# Antibody Fv design against a DUF4332 domain-containing protein

The target was a DUF4332 domain-containing protein from Candidatus Woesearchaeota.

Target sequence: MNILKINTLAEAEKAMKEIGVSTEGIEQMKKKAIHKVIKLKGLDIRAANILKQQILSIGGDLACSKKASMLKGNKTDAILMGTLKQYEQLIPKLEKQPYGLQKIKEKLKSILI

Starting Fv, numbered sequentially along each chain: VH: QVQLKQSDAELVKPGASVKISCKASGYTFTDHEIHWVKQKPEQGLDWIGYIDPEDGKTKYNEKFKDKVTLTADKSSSTASMHLNSLTSEDSAVYFCKRGDYSPDYWGQGTTLTVSS VL: DILMTQSHKFMSTSVGDRVSITCKASQDVMYLAAWYQQKPGRSPKVLIYSASNRATGVPDRFTGSGSGTDFTLTISNVQSEDLTDYFCQQGYEFPFTFGVGTKLELK

Folding the sequences together gives this model.
Amino acid sequence: MNILKINTLAEAEKAMKEIGVSTEGIEQMKKKAIHKVIKLKGLDIRAANILKQQILSIGGDLACSKKASMLKGNKTDAILMGTLKQYEQLIPKLEKQPYGLQKIKEKLKSILI
Amino acid sequence: QVQLKQSDAELVKPGASVKISCKASGYTFTDHEIHWVKQKPEQGLDWIGYIDPEDGKTKYNEKFKDKVTLTADKSSSTASMHLNSLTSEDSAVYFCKRGDYSPDYWGQGTTLTVSS
Amino acid sequence: DILMTQSHKFMSTSVGDRVSITCKASQDVMYLAAWYQQKPGRSPKVLIYSASNRATGVPDRFTGSGSGTDFTLTISNVQSEDLTDYFCQQGYEFPFTFGVGTKLELK
């Protein structure tokens, strides 16, 4: 087995094409090959906890302080972890979410373009 | 001494429009969302929507989107709710509140009566 | 929309008693439920937010519990001023929604 260095969707598509994955299969899978770690600053602690639950439900994760996990304080920095496919799946889960998550939703959309 | 002071009670005819105002004082107006709530006797509380005075962005309960328009005026620290095409179903007490829970701040309520 | 159900519109109690008011959400709202008190002719007042956090100035006899779909407001050592209306509200997603309320009355 060989570890591949795939950092872009074009690299993922090329690697999949070389092994004969269909065009439809590539479109469905290439975003699963790209992982992004995103720092979020000054997040409402309710927003952080909602976001963590939502990304966990689809296989990503969110790191925040122990204080924020215990609903202490008002704001937290956070680290969101997931593939581009997981972020694509996260976006509709944020459609109706309060506490600044509408802005986070829009920023995630821009990362996927 | 955060205060949200609402405009006086209104008696209006069906089909008219009305503006209910909410004047904020004692804090930085643009730092907090203003939410609006409708209360009818026996029907409880309905969340209408909010406005962010910082950028004018709004979110409406779908139930009210064709009835209500929310605005905010930074220069007067005043949020306003416009209700159009009034019917008897619009008769209620309307509250403004800051979007915070602790401490929470509410206006005193404005009674709207729509009567022919 | 998330439906918030308070199963009892009225509850009878006596001063000094312990009473629990329940609220059920139609879907998981995490811990993002709040409880309000409202006296006749007055604005609502937050008692509890985020299921169990007591708002500023609220007496210790008010406690909140629960998560997910089931929430409880408990009033220990009920005082005469507590004989009024209580509403639950979910703050998980728009539109925010309220229970129809529970009126606490003297037995």

All structures and binding effects described here were computed, and none were measured.

## Round 1: light-chain Y31R

Relative to the starting design, Y31R in CDR-L1 was predicted to bind far better, and it became the baseline. Tyr31 had hydrogen-bonded to target Asn49 and packed against Leu71. Arg31 kept the Leu71 contact but bonded to the target's Met70 backbone, a good match for a long, flexible hydrogen-bond donor. Light-chain Leu32 and Ser50 also came to rest on target Leu71, and light-chain Asn53 bonded to its backbone, suggesting a closer fit around this loop.

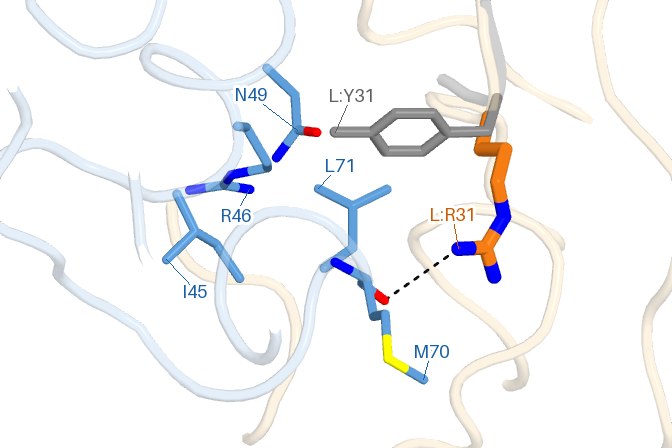
Light-chain Y31R near target Asn49, Met70 and Leu71, with the old side chain gray, the new one orange and target residues blue. Here and below, any dashes link polar atoms that lie close in one sampled model; a bond that most other predictions lack is treated as absent in the text.

## Round 2: light-chain L32W

L32W in CDR-L1 was expected to be very detrimental to binding relative to the baseline, and was dropped. Trp32 kept leucine's contacts with target Arg46, Ile50 and Leu71 and added Asn49. Despite some gains elsewhere, light-chain Ser50 and Asn53 lost target Leu71, and light-chain Phe96 lost target Tyr99. The bulky indole may have displaced its neighbors.

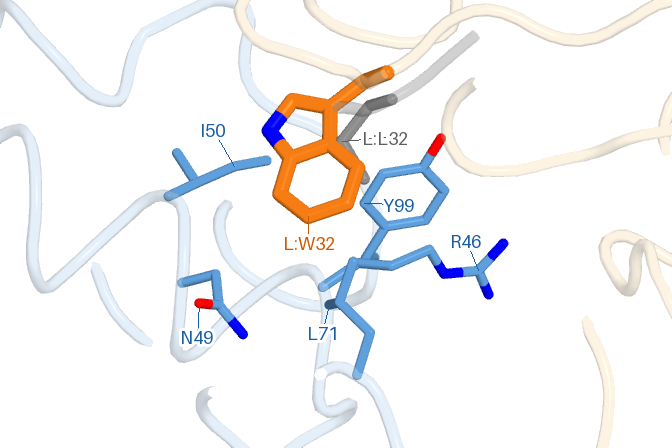
Light-chain L32W with target Arg46, Asn49, Ile50 and Leu71.

## Round 3: light-chain Y92G

The Y92G variant, in CDR-L3, was modelled as binding less tightly than the baseline, and was set aside. Tyr92 had packed against target Ile50 and hydrogen-bonded to Gln54. Glycine, with no side chain, only grazed the target, so losing both the ring and the hydroxyl was the likely cost.

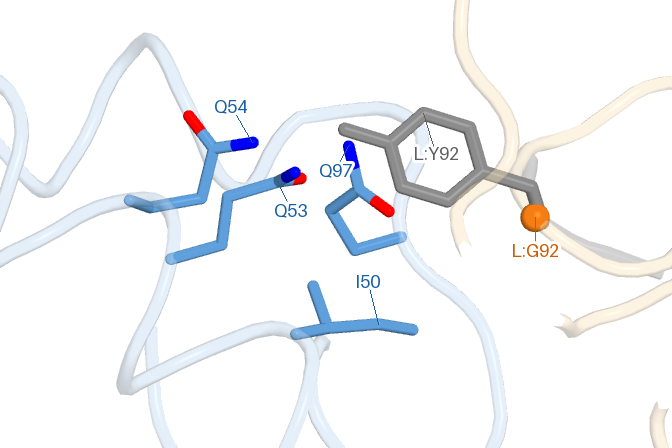
Light-chain Y92G with target Ile50, Gln53 and Gln54.

## Round 4: light-chain Y92Q

Relative to the baseline, Y92Q was predicted to bind worse, so Tyr92 stayed. Glutamine formed a hydrogen bond to target Gln97 but gave up tyrosine's contacts with Ile50 and Gln54. A new polar partner apparently could not make up for them.

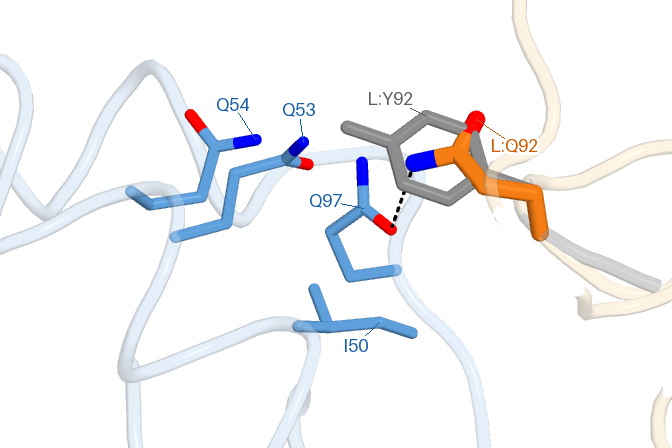
Light-chain Y92Q with target Ile50, Gln54 and Gln97.

## Round 5: light-chain F96V

F96V in CDR-L3 was expected to weaken binding greatly, and was discarded. Phe96 had lain against target Pro98 and Tyr99, whose rings suit an aromatic partner. Valine, evidently too short, made no lasting contact. A salt bridge to target Lys103 also shifted from heavy-chain Asp55 to Glu54.

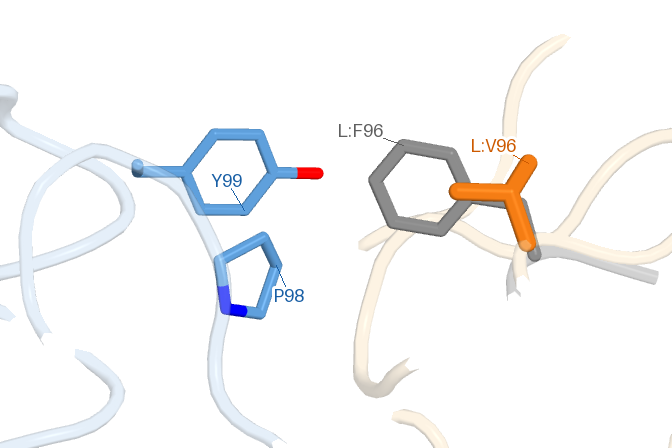
Light-chain F96V with target Pro98 and Tyr99.

## Round 6: heavy-chain Y101W + light-chain E93R + F96V

This variant, combining Y101W in CDR-H3 with E93R + F96V in CDR-L3, was computed to bind far less tightly, leaving the baseline unchanged. Trp101 still packed on target Arg46, and Arg93 on target Lys96. Val96 again lost target Pro98 and Tyr99, and heavy-chain Glu54 again paired with target Lys103. F96V had been very costly alone, so little could be inferred about its companions.

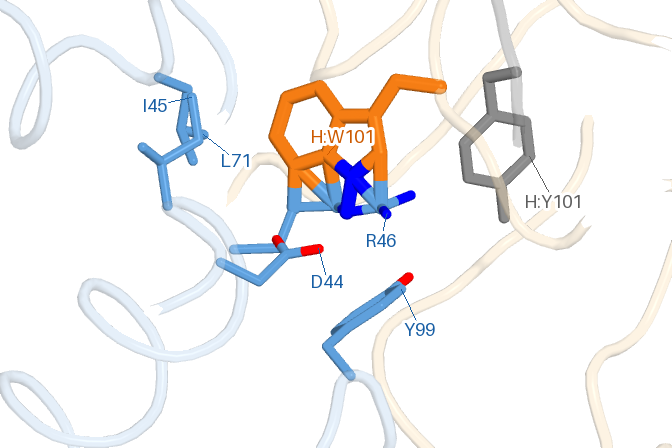
Heavy-chain Y101W with target Asp44, Ile45 and Arg46.

## Round 7: light-chain E93Q + F94L + F96P

With E93Q + F94L + F96P in CDR-L3, the Fv was predicted to bind much worse than the baseline, and none was kept. Gln93 stayed against target Lys96. Leu94 preserved the backbone-to-backbone hydrogen bond with that lysine, but packed only on target Pro98, where phenylalanine had also covered Lys96 and Gln97. Pro96 lost target Pro98 and Tyr99. Removing both aromatic rings plausibly left this loop poorly covered.

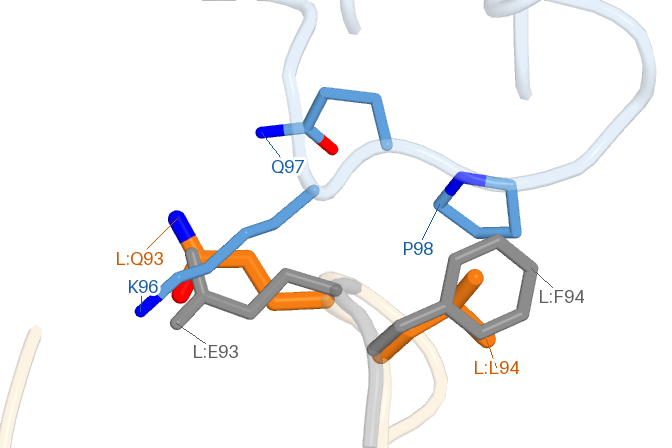
Light-chain E93Q + F94L with target Lys96, Gln97 and Pro98.

## Round 8: light-chain Y92H

Y92H was expected to be detrimental to binding, and the baseline stood. Although aromatic, histidine only brushed target Ile50 and its surroundings and made no hydrogen bond to Gln54. Together with glycine and glutamine, this suggested that the position needed tyrosine's reach as well as its ring.

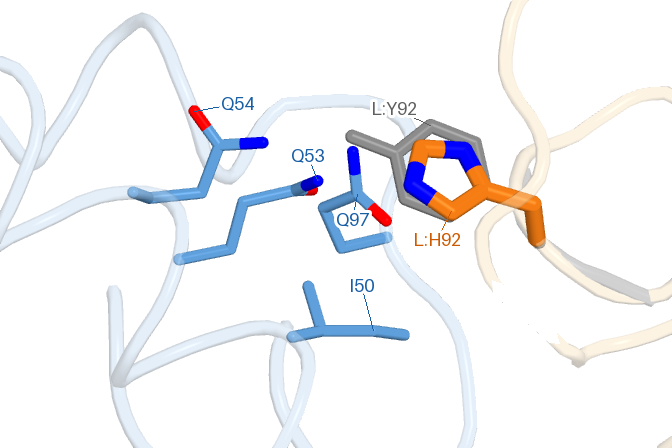
Light-chain Y92H with target Ile50, Gln53 and Gln54.

## Round 9: light-chain L32T + N53L + Y92G

The L32T + N53L + Y92G variant, spanning all three light-chain CDRs, was modelled as binding far more weakly than the baseline, and was dropped. It could not be placed reliably on the target, so its contacts were unknown. It had replaced Leu32, which packed on target Arg46, Ile50 and Leu71, and both Asn53 and Tyr92, which hydrogen-bonded to target Leu71 and Gln54 respectively. The losses may have compounded.

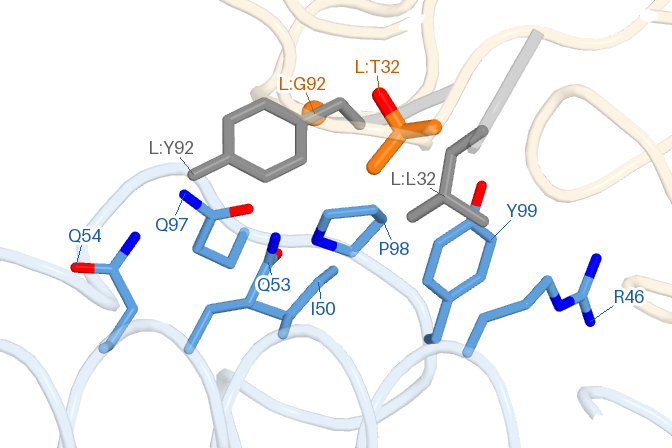
Light-chain L32T + Y92G with target Arg46, Ile50 and Gln54.

## Round 10: light-chain L32V + N53F

Relative to the baseline, L32V in CDR-L1 with N53F in CDR-L2 was predicted to bind far worse, and neither was retained. The shorter Val32 touched target Arg46 and Tyr99 but lost Ile50 and Leu71. Phe53 lay against target Leu71 and Lys72 but could not supply asparagine's hydrogen bond to the Leu71 backbone. Heavy-chain Asp55 also lost its salt bridge to target Lys103. Either mutation could have been responsible.

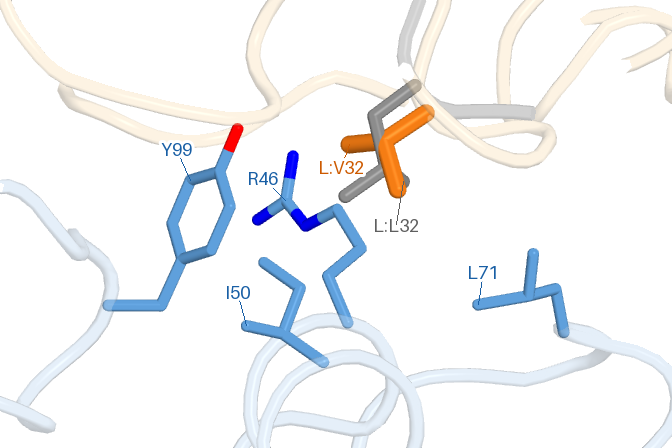
Light-chain L32V with target Arg46, Ile50, Leu71 and Tyr99.

## Round 11: light-chain D28E + S50W

D28E in CDR-L1 with S50W in CDR-L2 was expected to be very harmful to binding, and was discarded. Residue 28 only skimmed target Gln53 in either form. Trp50 extended serine's contact with target Leu71 to Ile45 and Arg46, while heavy-chain Tyr101 lost Arg46 and light-chain Asn53 lost its bond to Leu71. Crowding by tryptophan was a plausible cause, though it was not tested alone.

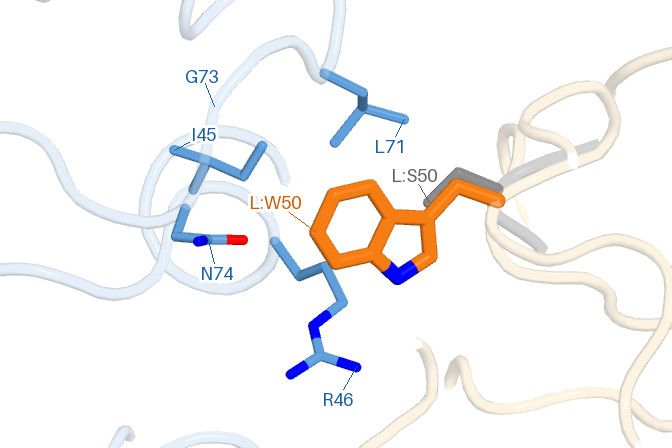
Light-chain S50W with target Ile45, Arg46 and Leu71.

## Round 12: heavy-chain G99E + light-chain F94Y

The variant with G99E in CDR-H3 and F94Y in CDR-L3 was computed to bind more tightly, and it became the baseline. Where glycine had made no stable contact, the negatively charged Glu99 formed a salt bridge with target Arg46. Tyr94 kept phenylalanine's backbone bond to target Lys96 and its packing along Lys96, Gln97 and Pro98. Light-chain Asn53 gained a hydrogen bond to target Lys72. The salt bridge offered an explanation, but the mutations were not separated.

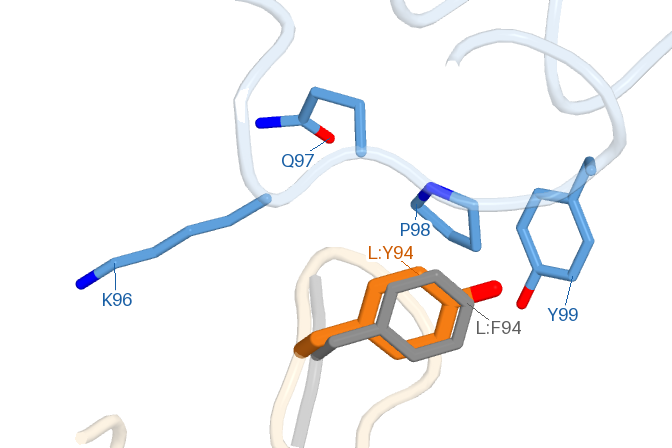
Light-chain F94Y with target Lys96, Gln97 and Pro98.

## Round 13: light-chain L32F + Y92P + F96W

Against this baseline, L32F + Y92P + F96W was predicted to bind much worse, and was not kept. No dependable binding arrangement emerged. Leu32 and Tyr92 had shared target Ile50, and Phe96 had covered target Pro98 and Tyr99. Larger rings at 32 and 96 and a backbone-constraining proline at 92 could each have disturbed that fit.

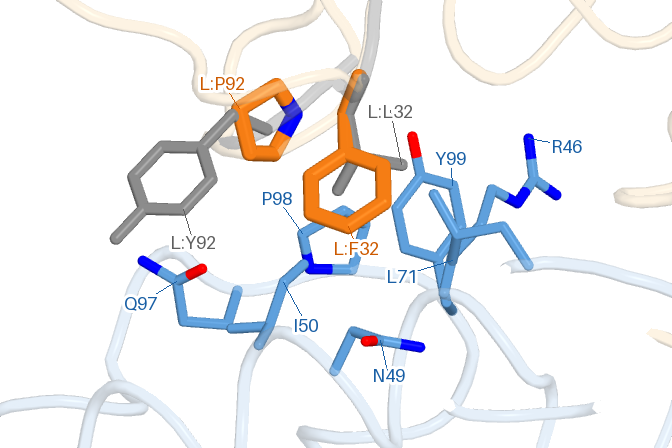
Light-chain L32F + Y92P with target Arg46, Ile50 and Leu71.

## Round 14: light-chain E93M

E93M in CDR-L3 was expected to be about neutral for binding, so the baseline kept Glu93. Methionine packed against target Lys96 as glutamate had, and as arginine and glutamine had in earlier combinations. This contact appeared not to depend on charge.

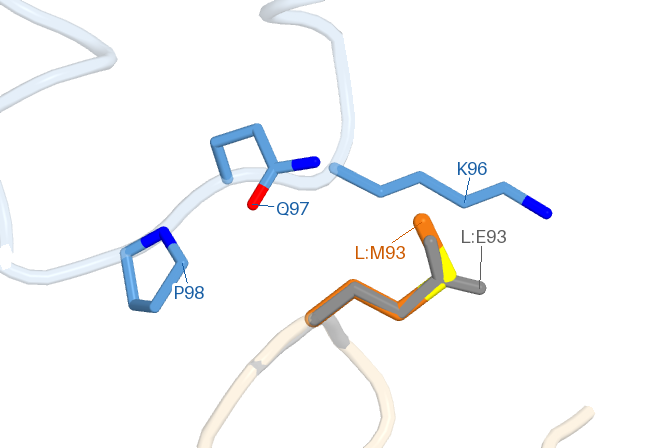
Light-chain E93M with target Lys96, Gln97 and Pro98.

## Round 15: heavy-chain D55Y + light-chain R31F + Y94E

Carrying D55Y in CDR-H2, R31F in CDR-L1 and Y94E in CDR-L3, this variant was modelled as binding far less tightly than the baseline, and was dropped. Its position on the target was too uncertain to show contacts. Asp55 had only grazed target Lys103 in this baseline. The likelier costs were losing Arg31's hydrogen bond to the target's Met70 backbone and Tyr94's ring against target Lys96 to Pro98.

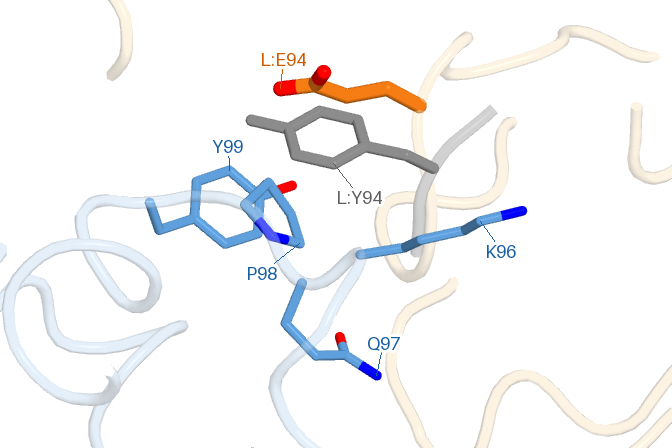
Light-chain Y94E with target Lys96, Gln97 and Pro98.

## Round 16: heavy-chain Y101Q + S102A + light-chain A33V

Relative to the baseline, Y101Q + S102A in CDR-H3 with A33V in CDR-L1 was predicted to bind better, and all three were carried forward. Tyr101 had packed against target Ile45, Arg46 and Asn74. Gln101 kept Arg46 and hydrogen-bonded to Asn74 and the Gly73 backbone, so its amide seemed to suit this polar loop. Residues 102 and 33 had no persistent target contact before or after, although indirect contributions could not be excluded.

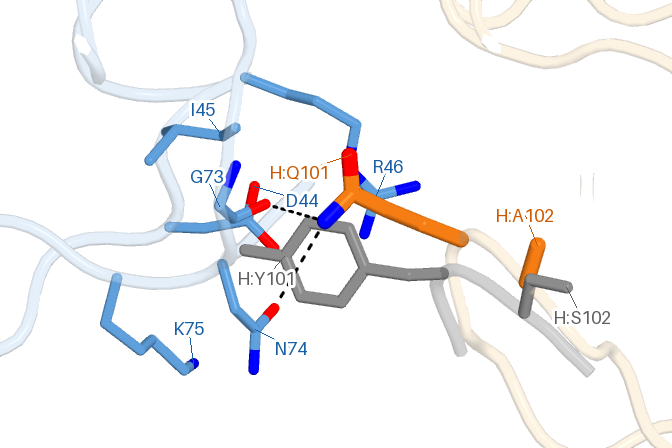
Heavy-chain Y101Q + S102A with target Arg46, Gly73 and Asn74.

## Round 17: heavy-chain E99W + Q101L + light-chain Y92Q

E99W + Q101L in CDR-H3 with Y92Q in CDR-L3 was expected to be very detrimental to binding, and the baseline stood. Trp99 removed a negative charge near target Asp44, but gave up the Arg46 salt bridge and firm packing on Tyr99. Leu101 touched target Arg46 and Asn74 without glutamine's hydrogen bonds. Gln92 lost tyrosine's hold on target Ile50, Gln53 and Gln54, and heavy-chain Asp55 lost its salt bridge to target Lys103. These losses probably acted together.

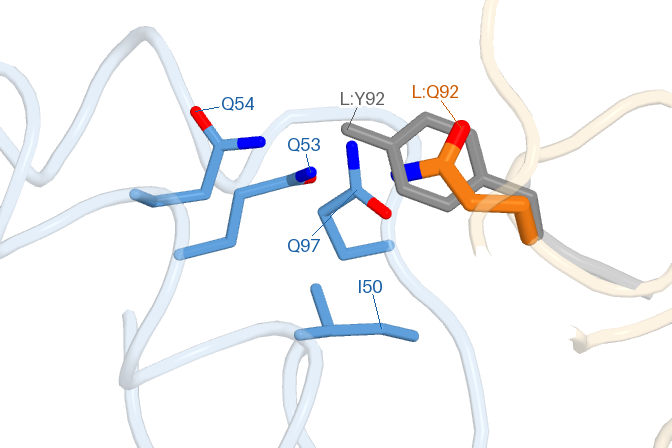
Light-chain Y92Q with target Ile50, Gln53 and Gln54.

## The best design

The round 16 variant was best overall, with a confidently modelled interface and far better predicted binding than the start. It carried heavy-chain G99E + Y101Q + S102A and light-chain Y31R + A33V + F94Y.

Final sequence: VH: QVQLKQSDAELVKPGASVKISCKASGYTFTDHEIHWVKQKPEQGLDWIGYIDPEDGKTKYNEKFKDKVTLTADKSSSTASMHLNSLTSEDSAVYFCKREDQAPDYWGQGTTLTVSS VL: DILMTQSHKFMSTSVGDRVSITCKASQDVMRLVAWYQQKPGRSPKVLIYSASNRATGVPDRFTGSGSGTDFTLTISNVQSEDLTDYFCQQGYEYPFTFGVGTKLELK

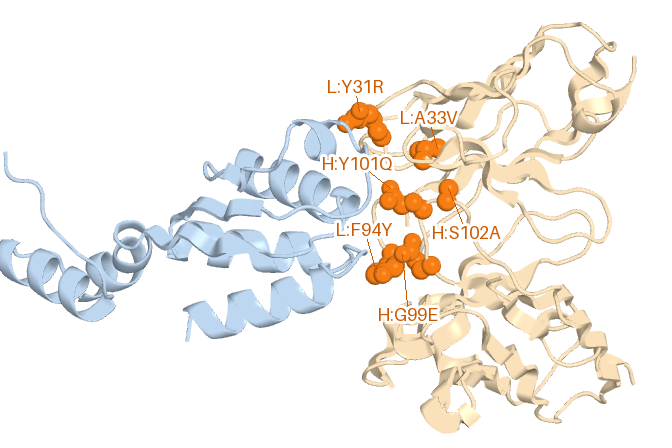
The whole final complex, with the target pale blue, the binder pale orange and side chains that differ from the start as orange spheres.

## What the target wanted from a binder

Around target Ser69 to Asn74, the predictions favored hydrogen-bond donors able to reach the backbone. Light-chain Arg31, the only improvement isolated as a single mutation, bonded to target Ser69 in the final model, while light-chain Asn53 engaged Leu71 and Lys72, and heavy-chain Gln101 engaged Gly73 and Asn74.

At target Ile50, they favored a medium-sized aliphatic residue, light-chain Leu32, alongside light-chain Met30 and the ring and hydroxyl of Tyr92. Along target Lys96 to Tyr99, they favored aromatic rings at light-chain 94 and 96, supported by backbone hydrogen bonds from Gly91 and Tyr94. Light-chain 93 appeared more tolerant. Acidic residues complemented the target's positive charges, with heavy-chain Glu99 pairing with Arg46, and heavy-chain Asp52 and Asp55 with Lys103.

The predictions argued against replacing light-chain Tyr92, shrinking light-chain Phe96 or putting tryptophan at light-chain 32. On evidence from combinations only, they also disfavored bulk at light-chain 50 and swapping the polar contacts for hydrophobic side chains.